# Mutations in a minibinder against a DJ-1 family protein

The target was a DJ-1 family protein from Eubacteriales.

Target sequence: MKMLMLFSDGFEEIEAAAPIDLLRRAGVSVETCSITENSTLTGAHGIPFGADSVLPQEIDTAKAEALAASYDGLLLPGGQPNAGTLCGDTRVLQIVQAFFAADKITAAICAAPCVFERAGILTDKKATSYPGCIDPASCAEYRQDRVVRDGTVITSRAAGTAIDFGLEILRGLGLAEQAESVRAQILY

Starting binder sequence: SEIIRYRIRILEGLIERNQGELKRLIEEGADPGEIRVTAMAIVIAKAIAKKLKKELREVEAAQ

A model of the two together, with the target as the first chain:
Amino acid sequence: MKMLMLFSDGFEEIEAAAPIDLLRRAGVSVETCSITENSTLTGAHGIPFGADSVLPQEIDTAKAEALAASYDGLLLPGGQPNAGTLCGDTRVLQIVQAFFAADKITAAICAAPCVFERAGILTDKKATSYPGCIDPASCAEYRQDRVVRDGTVITSRAAGTAIDFGLEILRGLGLAEQAESVRAQILY
Amino acid sequence: SEIIRYRIRILEGLIERNQGELKRLIEEGADPGEIRVTAMAIVIAKAIAKKLKKELREVEAAQ
Repeated sequence: MKMLMLFSDGFEEIEAAAPIDLLRRAGVSVETCSITENSTLTGAHGIPFGADSVLPQEIDTAKAEALAASYDGLLLPGGQPNAGTLCGDTRVLQIVQAFFAADKITAAICAAPCVFERAGILTDKKATSYPGCIDPASCAEYRQDRVVRDGTVITSRAAGTAIDFGLEILRGLGLAEQAESVRAQILY
Repeated sequence: SEIIRYRIRILEGLIERNQGELKRLIEEGADPGEIRVTAMAIVIAKAIAKKLKKELREVEAAQ
């Protein structure tokens, strides 16, 4: 199983690192992809991450569909300006739409659910976010749970819920037994 | 079934609004990526609505 993470400068370090760590503990591959021209990105609190790849400058419908076919899910960390940058990038929005249309996992935390709102994938979904980061009317039911999974869409609230978020991604991939094992392993 | 009908009505409103936005973007010569995103949002909403309409028929036929 393989996950794609999209991020840019100002990503929330906990929200990126926690799901990567938990997924990898469970044997899930995670490719980290910079949406900028640079493969080294600096988090909102100053920690640099090296991305595995850089997103192509142009993404059309065929490329977005090819990406969705190559991965089991999409992961978006929050943090500013990262969330705003993701939300304003039509390549990211097309990729989100392609993953959703292909019934692949789409997971976003904190401010990053704004990307799902703009992509139009929340209208029939229960969802959450950092308070105020999406309009509650943009989803079928806005929740204040630490993590919300509705079908293939997974959303969570903040750095303090990032472990819940990573564990729920594992459950959404059909790896509930592994999620429980990882939870126990990290003493959560 | 009232919940399914409500969800369908919401999606139909979204489709209509996005169809109007798509027309505006095309007429204004907007960025091709923005046009594609708006068009795909319509496709997604129509697919969800079609699925819900099928579920509604099945629920009502079982009564």

All structures and effects on binding described here were computed, and none was tested by experiment.

## Step 1: A41L

The starting binder served as the first reference, the design to beat. Its Ala41, in helix 2, only grazed target Gln97 and Ala119. Introduced into this binder, A41L was a predicted setback for binding. The variant could not be placed reliably on the target, perhaps because leucine needed more room than alanine's single methyl group.

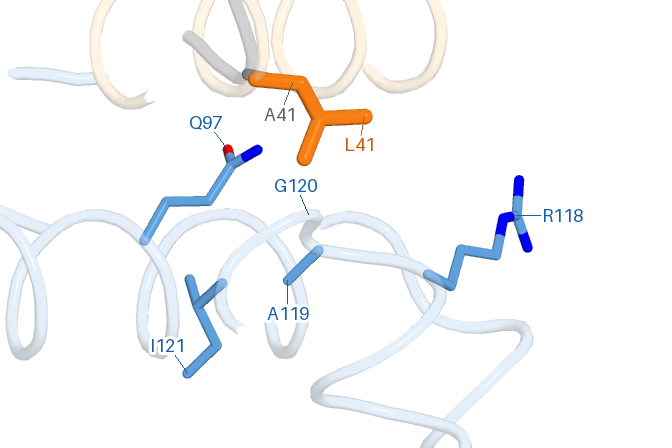
A41L overlaid on the reference pose, with the old side chain gray, the new one orange, and target residues including Gln97 and Ala119 blue. Each close-up shows one of several predicted models, with close polar atoms joined by dashes; the text counts only contacts that most of the models share.

## Step 2: V37G

Binder Val37, in helix 2, rested against target Leu93 and hydrogen-bonded through its backbone to Gln97. Against the target, V37G made for a worse binder in the predictions. No dependable bound arrangement emerged. Glycine probably gave up the nonpolar contact while also loosening the helix.

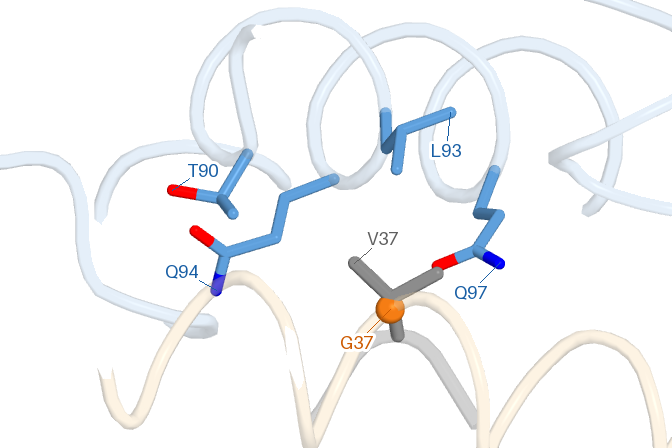
V37G beside target Thr90, Leu93, Gln94 and Gln97.

## Step 3: R36T

Binder Arg36, in helix 2, hydrogen-bonded to target Gln94 and the backbone of Ile59. Introduced into the reference, R36T produced essentially no net change in modelled binding. Threonine lay against Gln94, and that packing may have offset the lost hydrogen bonds. The reference kept arginine.

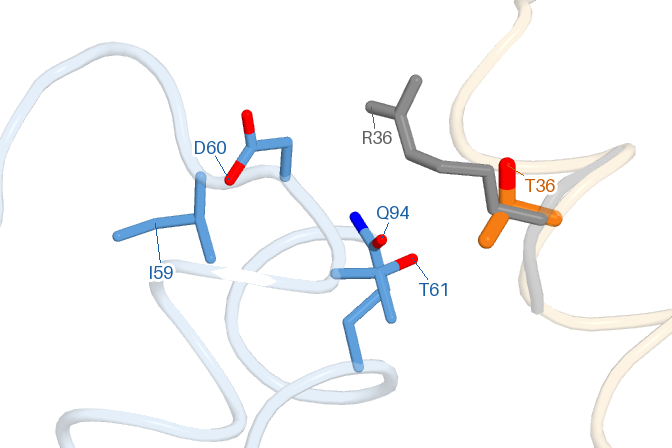
R36T near target Ile59, Asp60, Thr61 and Gln94.

## Step 4: R36E

This mutation reversed the charge of the same arginine, the partner of target Ile59 and Gln94. Introducing R36E was predicted to lower binding. The variant's placement was uncertain, but glutamate cannot donate arginine's hydrogen bonds and might have been repelled by nearby target Asp60.

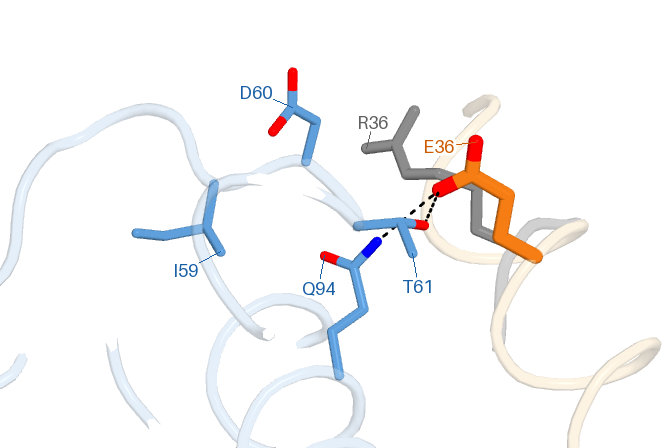
R36E near target Ile59, Asp60, Thr61 and Gln94.

## Step 5: R7N

In helix 1, binder Arg7 formed a salt bridge, a pairing of opposite charges, with target Asp124. Relative to the reference, R7N made the computed interaction weaker. No trustworthy complex resulted. Short and neutral, asparagine presumably could not replace the attraction to the aspartate.

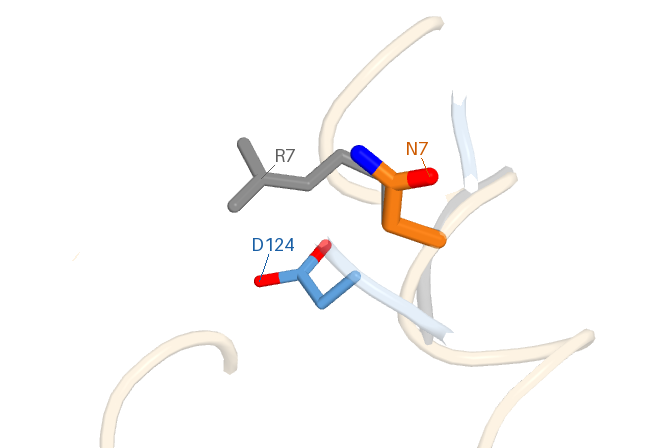
R7N overlaid on the reference pose beside target Asp124.

## Step 6: I44N

Binder Ile44, in helix 2, sat against target Gln97 and Phe100. The I44N variant was expected to bind less tightly than the reference. Its contacts could not be assigned, though a polar amide was probably a poor substitute for hydrocarbon beside the phenylalanine ring.

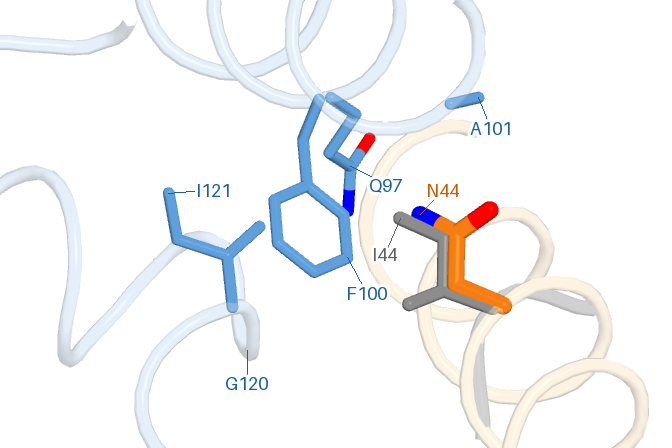
I44N overlaid on the reference pose near target Gln97 and Phe100.

## Step 7: M40H

One helical turn earlier, binder Met40 leaned on target Gln97. Introduced into this binder, M40H was a setback for predicted binding. The bound geometry was unresolved. Histidine's rigid, polar ring may have fitted less readily than flexible methionine. The starting design remained the reference.

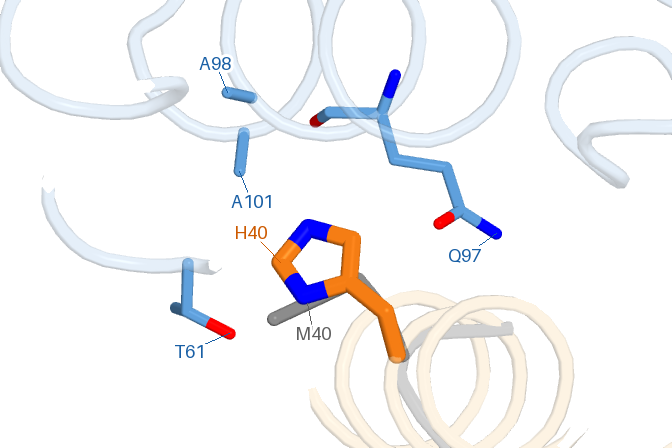
M40H overlaid on the reference pose near target Thr61, Gln97, Ala98 and Ala101.

## Step 8: I48R

Binder Ile48, in helix 2, touched target Asp124. Against the target, I48R made for a far better binder in the predictions and became the reference.

Arg48 formed a salt bridge with Asp124 and lay against Phe100, although it also approached the target's positively charged Lys125. Arginine probably suited this mixed surface because it offers both a long stem for packing and a charged tip. Elsewhere, binder Arg7 gained packing and a hydrogen bond to the backbone at target Asp124, while binder Ile10 met target Thr123.

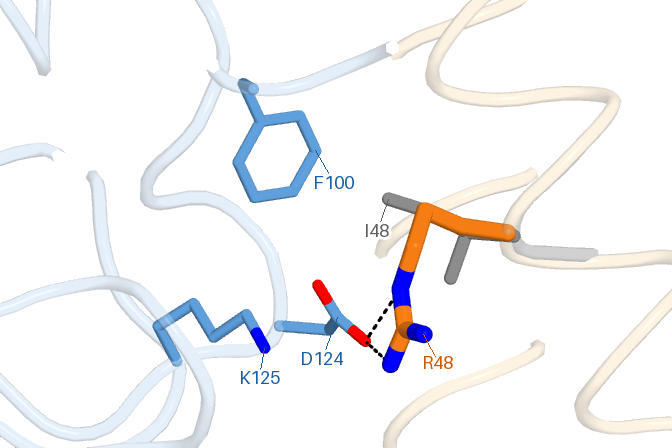
I48R beside target Phe100, Asp124 and Lys125.

## Step 9: I44P

Binder Ile44 still contacted target Gln97 and Phe100 from within helix 2. Introduced into the new reference, I44P produced a large loss in computed binding. No reliable pose was found. Proline lacks the backbone amide hydrogen that a helix relies on, so it likely distorted helix 2 as well as removing isoleucine's packing.

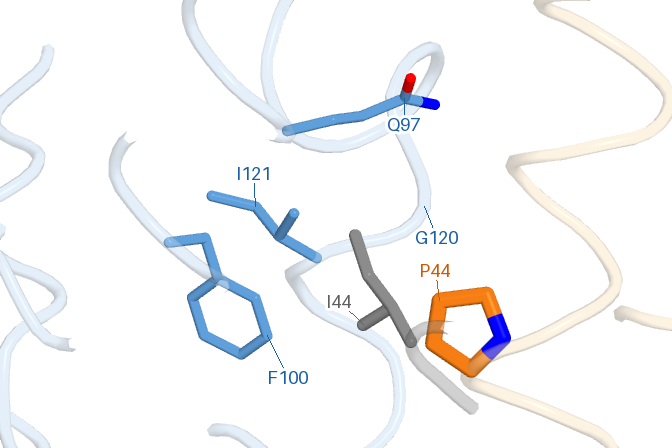
I44P near target Gln97, Phe100, Gly120 and Ile121.

## Step 10: R7K

Binder Arg7 now lay against target Asp124 and hydrogen-bonded to its backbone. Introducing R7K was predicted to raise binding, and R7K/I48R became the reference.

Lys7 lost that hydrogen bond but touched both Asp124 and Ala140. New packing also appeared between binder Arg36 and target Gln94, and between binder Leu52 and target Asp124. Unlike asparagine, lysine preserved length and positive charge, and its smaller tip may have let the helices settle more favorably.

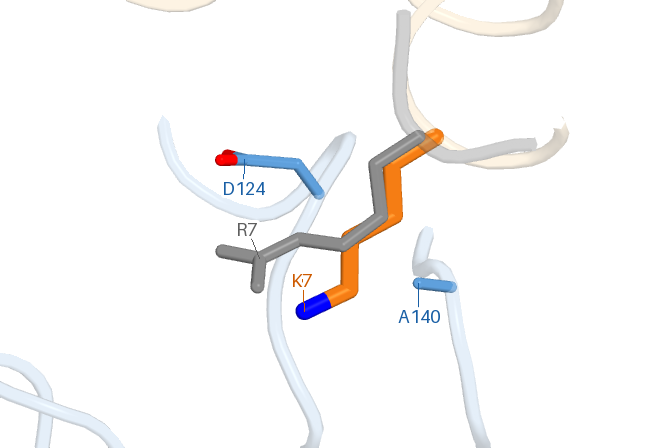
R7K beside target Asp124 and Ala140.

## Step 11: R36S

Binder Arg36 contacted target Asp60 and Gln94, with hydrogen bonds to Gln94 and the Ile59 backbone. Relative to the reference, R36S made the modelled interaction much weaker. Serine only brushed Thr61, Gln94 and Gln97. It may have been too small to supply the packing that threonine, with its extra methyl group, had offered in the starting design.

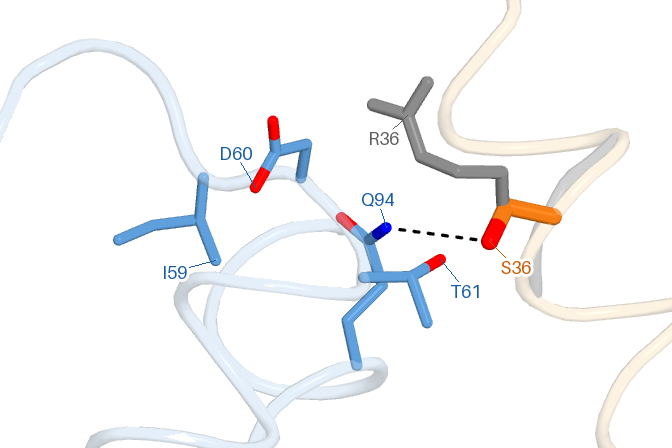
R36S near target Ile59, Asp60, Thr61 and Gln94.

## Step 12: R17E

Binder Arg17, in helix 1, had no persistent contact with the target. The R17E variant was expected to bind far less tightly than the reference. Glu17 had no lasting contact either, while binder Leu52 lost touch with target Asp124. Local contacts did not explain the result, though the charge reversal might have disfavored approach to an acidic target.

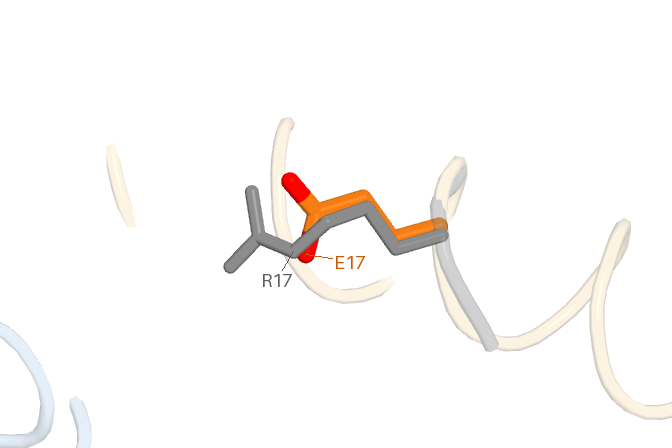
R17E, with no target residue close enough to be drawn.

## Step 13: R48N

Binder Arg48 lay against target Phe100 and Asp124, forming a salt bridge with the latter near Lys125. Introduced into this binder, R48N was a major predicted setback. The variant had no well-defined position on the target. Asparagine probably lacked both the reach and the charge that this site favored.

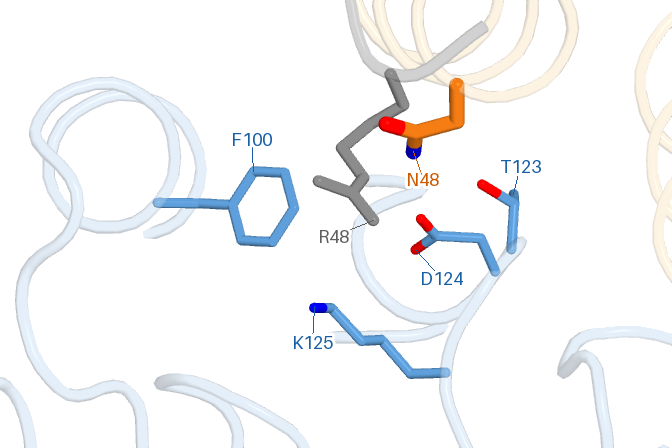
R48N near target Phe100, Thr123, Asp124 and Lys125.

## Step 14: L11S

Binder Leu11, in helix 1, rested on target Thr123 and Asp124. Against the target, L11S made for a much worse binder by prediction. No convincing complex was obtained. Serine likely left a gap, since even polar target residues offer carbon atoms for a leucine to cover.

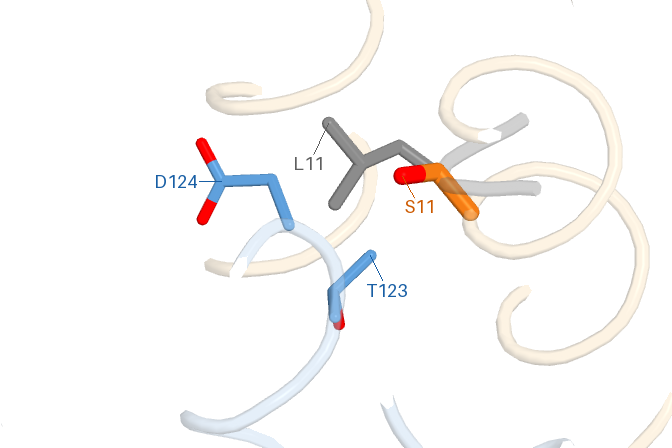
L11S beside target Thr123 and Asp124.

## Step 15: V37N

Binder Val37 now touched target Thr90 and Leu93 and retained its backbone hydrogen bond to Gln97. Introduced into the reference, V37N produced a large loss in predicted binding. Its new contacts were uncertain. Together with the glycine result, this suggested that the site needed nonpolar bulk, which a polar residue of similar size could not supply.

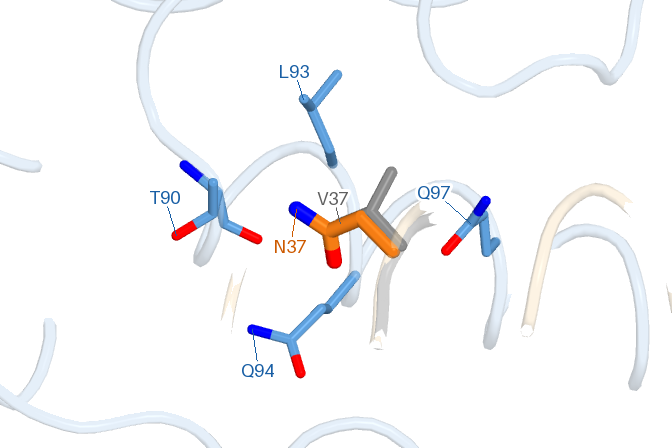
V37N overlaid on the reference pose near target Thr90, Leu93, Gln94 and Gln97.

## Step 16: I10R

In the reference, still R7K/I48R, Ile10 of helix 1 contacted target Thr123 and Ala140. Introducing I10R raised computed binding, and R7K/I10R/I48R became the reference.

Arg10 kept the Ala140 contact and hydrogen-bonded to the backbones of target Thr123, Ala137, Ser138 and Cys139. Loops and helix ends often expose carbonyl oxygens, and the gain probably came from arginine donating hydrogen bonds to them, which isoleucine's side chain cannot do.

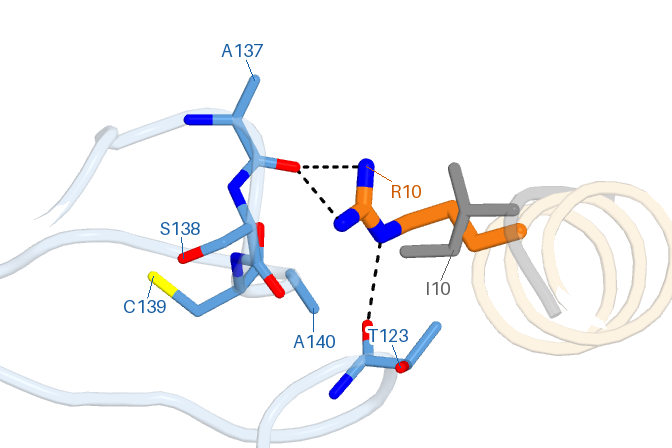
I10R beside target Thr123, Ala137, Ser138, Cys139 and Ala140.

## Step 17: R36S

With Arg10 in place, binder Arg36 still hydrogen-bonded to target Gln94 and the Ile59 backbone, and lay against Asp60 and Gln94. Relative to this reference, R36S made the predicted interaction weaker. This time serine hydrogen-bonded to Thr61 and Gln94, which may explain why the loss was milder than in step 11. Those bonds apparently did not make up for arginine's packing.

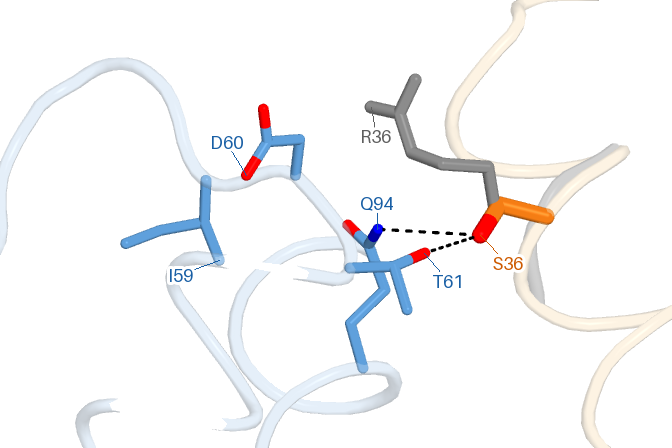
R36S beside target Ile59, Asp60, Thr61 and Gln94.

## Step 18: E34M

Binder Glu34, in helix 2, had formed a salt bridge with target Arg118 in the starting design but now only skimmed Thr90. The E34M variant was expected to bind far less tightly than the reference and was not kept.

Methionine nestled against target Thr90 and Leu93, but binder Tyr6 lost contact with target Ala140, and binder Lys7 with both Asp124 and Ala140. The new packing may have shifted the binder at the expense of helix 1.

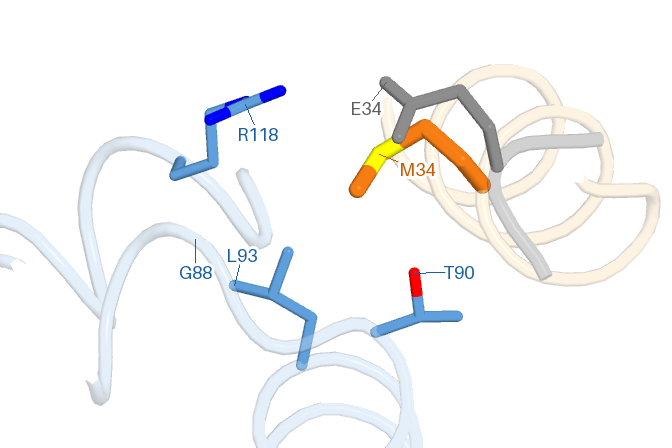
E34M near target Gly88, Thr90, Leu93 and Arg118.

## The best design: R7K/I10R/I48R

The highest-ranked variant carried R7K/I10R/I48R. It was predicted to bind far better than the starting design, and its interface was modelled with confidence.

Final binder sequence: SEIIRYKIRRLEGLIERNQGELKRLIEEGADPGEIRVTAMAIVIAKARAKKLKKELREVEAAQ

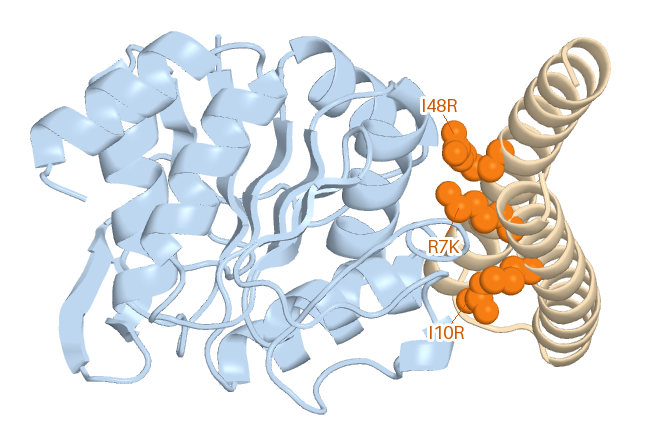
The whole final complex, with the target pale blue, the binder pale orange, and the R7K/I10R/I48R side chains as orange spheres.

## What the predictions favored for this target

The predictions favored long, positively charged binder side chains around the target's Asp124 and Ala140 loops. Arg48 combined a salt bridge to Asp124 with packing against Phe100, and Arg10 reached the target backbone at Thr123 and from Ala137 to Cys139. At binder position 7, lysine ranked above arginine, and asparagine below it.

Nonpolar binder residues carried much of the remaining interface: Val37 against target Thr90 and Leu93, Met40 against Gln97, Ile44 against Gln97 and Phe100, and Leu11 against Thr123 and Asp124. Binder Tyr6, Leu14 and Leu52 also made contacts but were never varied. Position 41 appeared to need a small side chain. Position 36 accepted arginine or, in the starting design, threonine, but fared worse with serine or glutamate.

The predictions argued against putting polar residues, glycine or proline at the nonpolar sites where they were tried (11, 37, 40 and 44), and against shortening Arg48 to asparagine. They also disfavored reversing the charge of Arg17, despite its lack of steady contact, and placing methionine at position 34, where added local packing came with lost contacts on the other helix.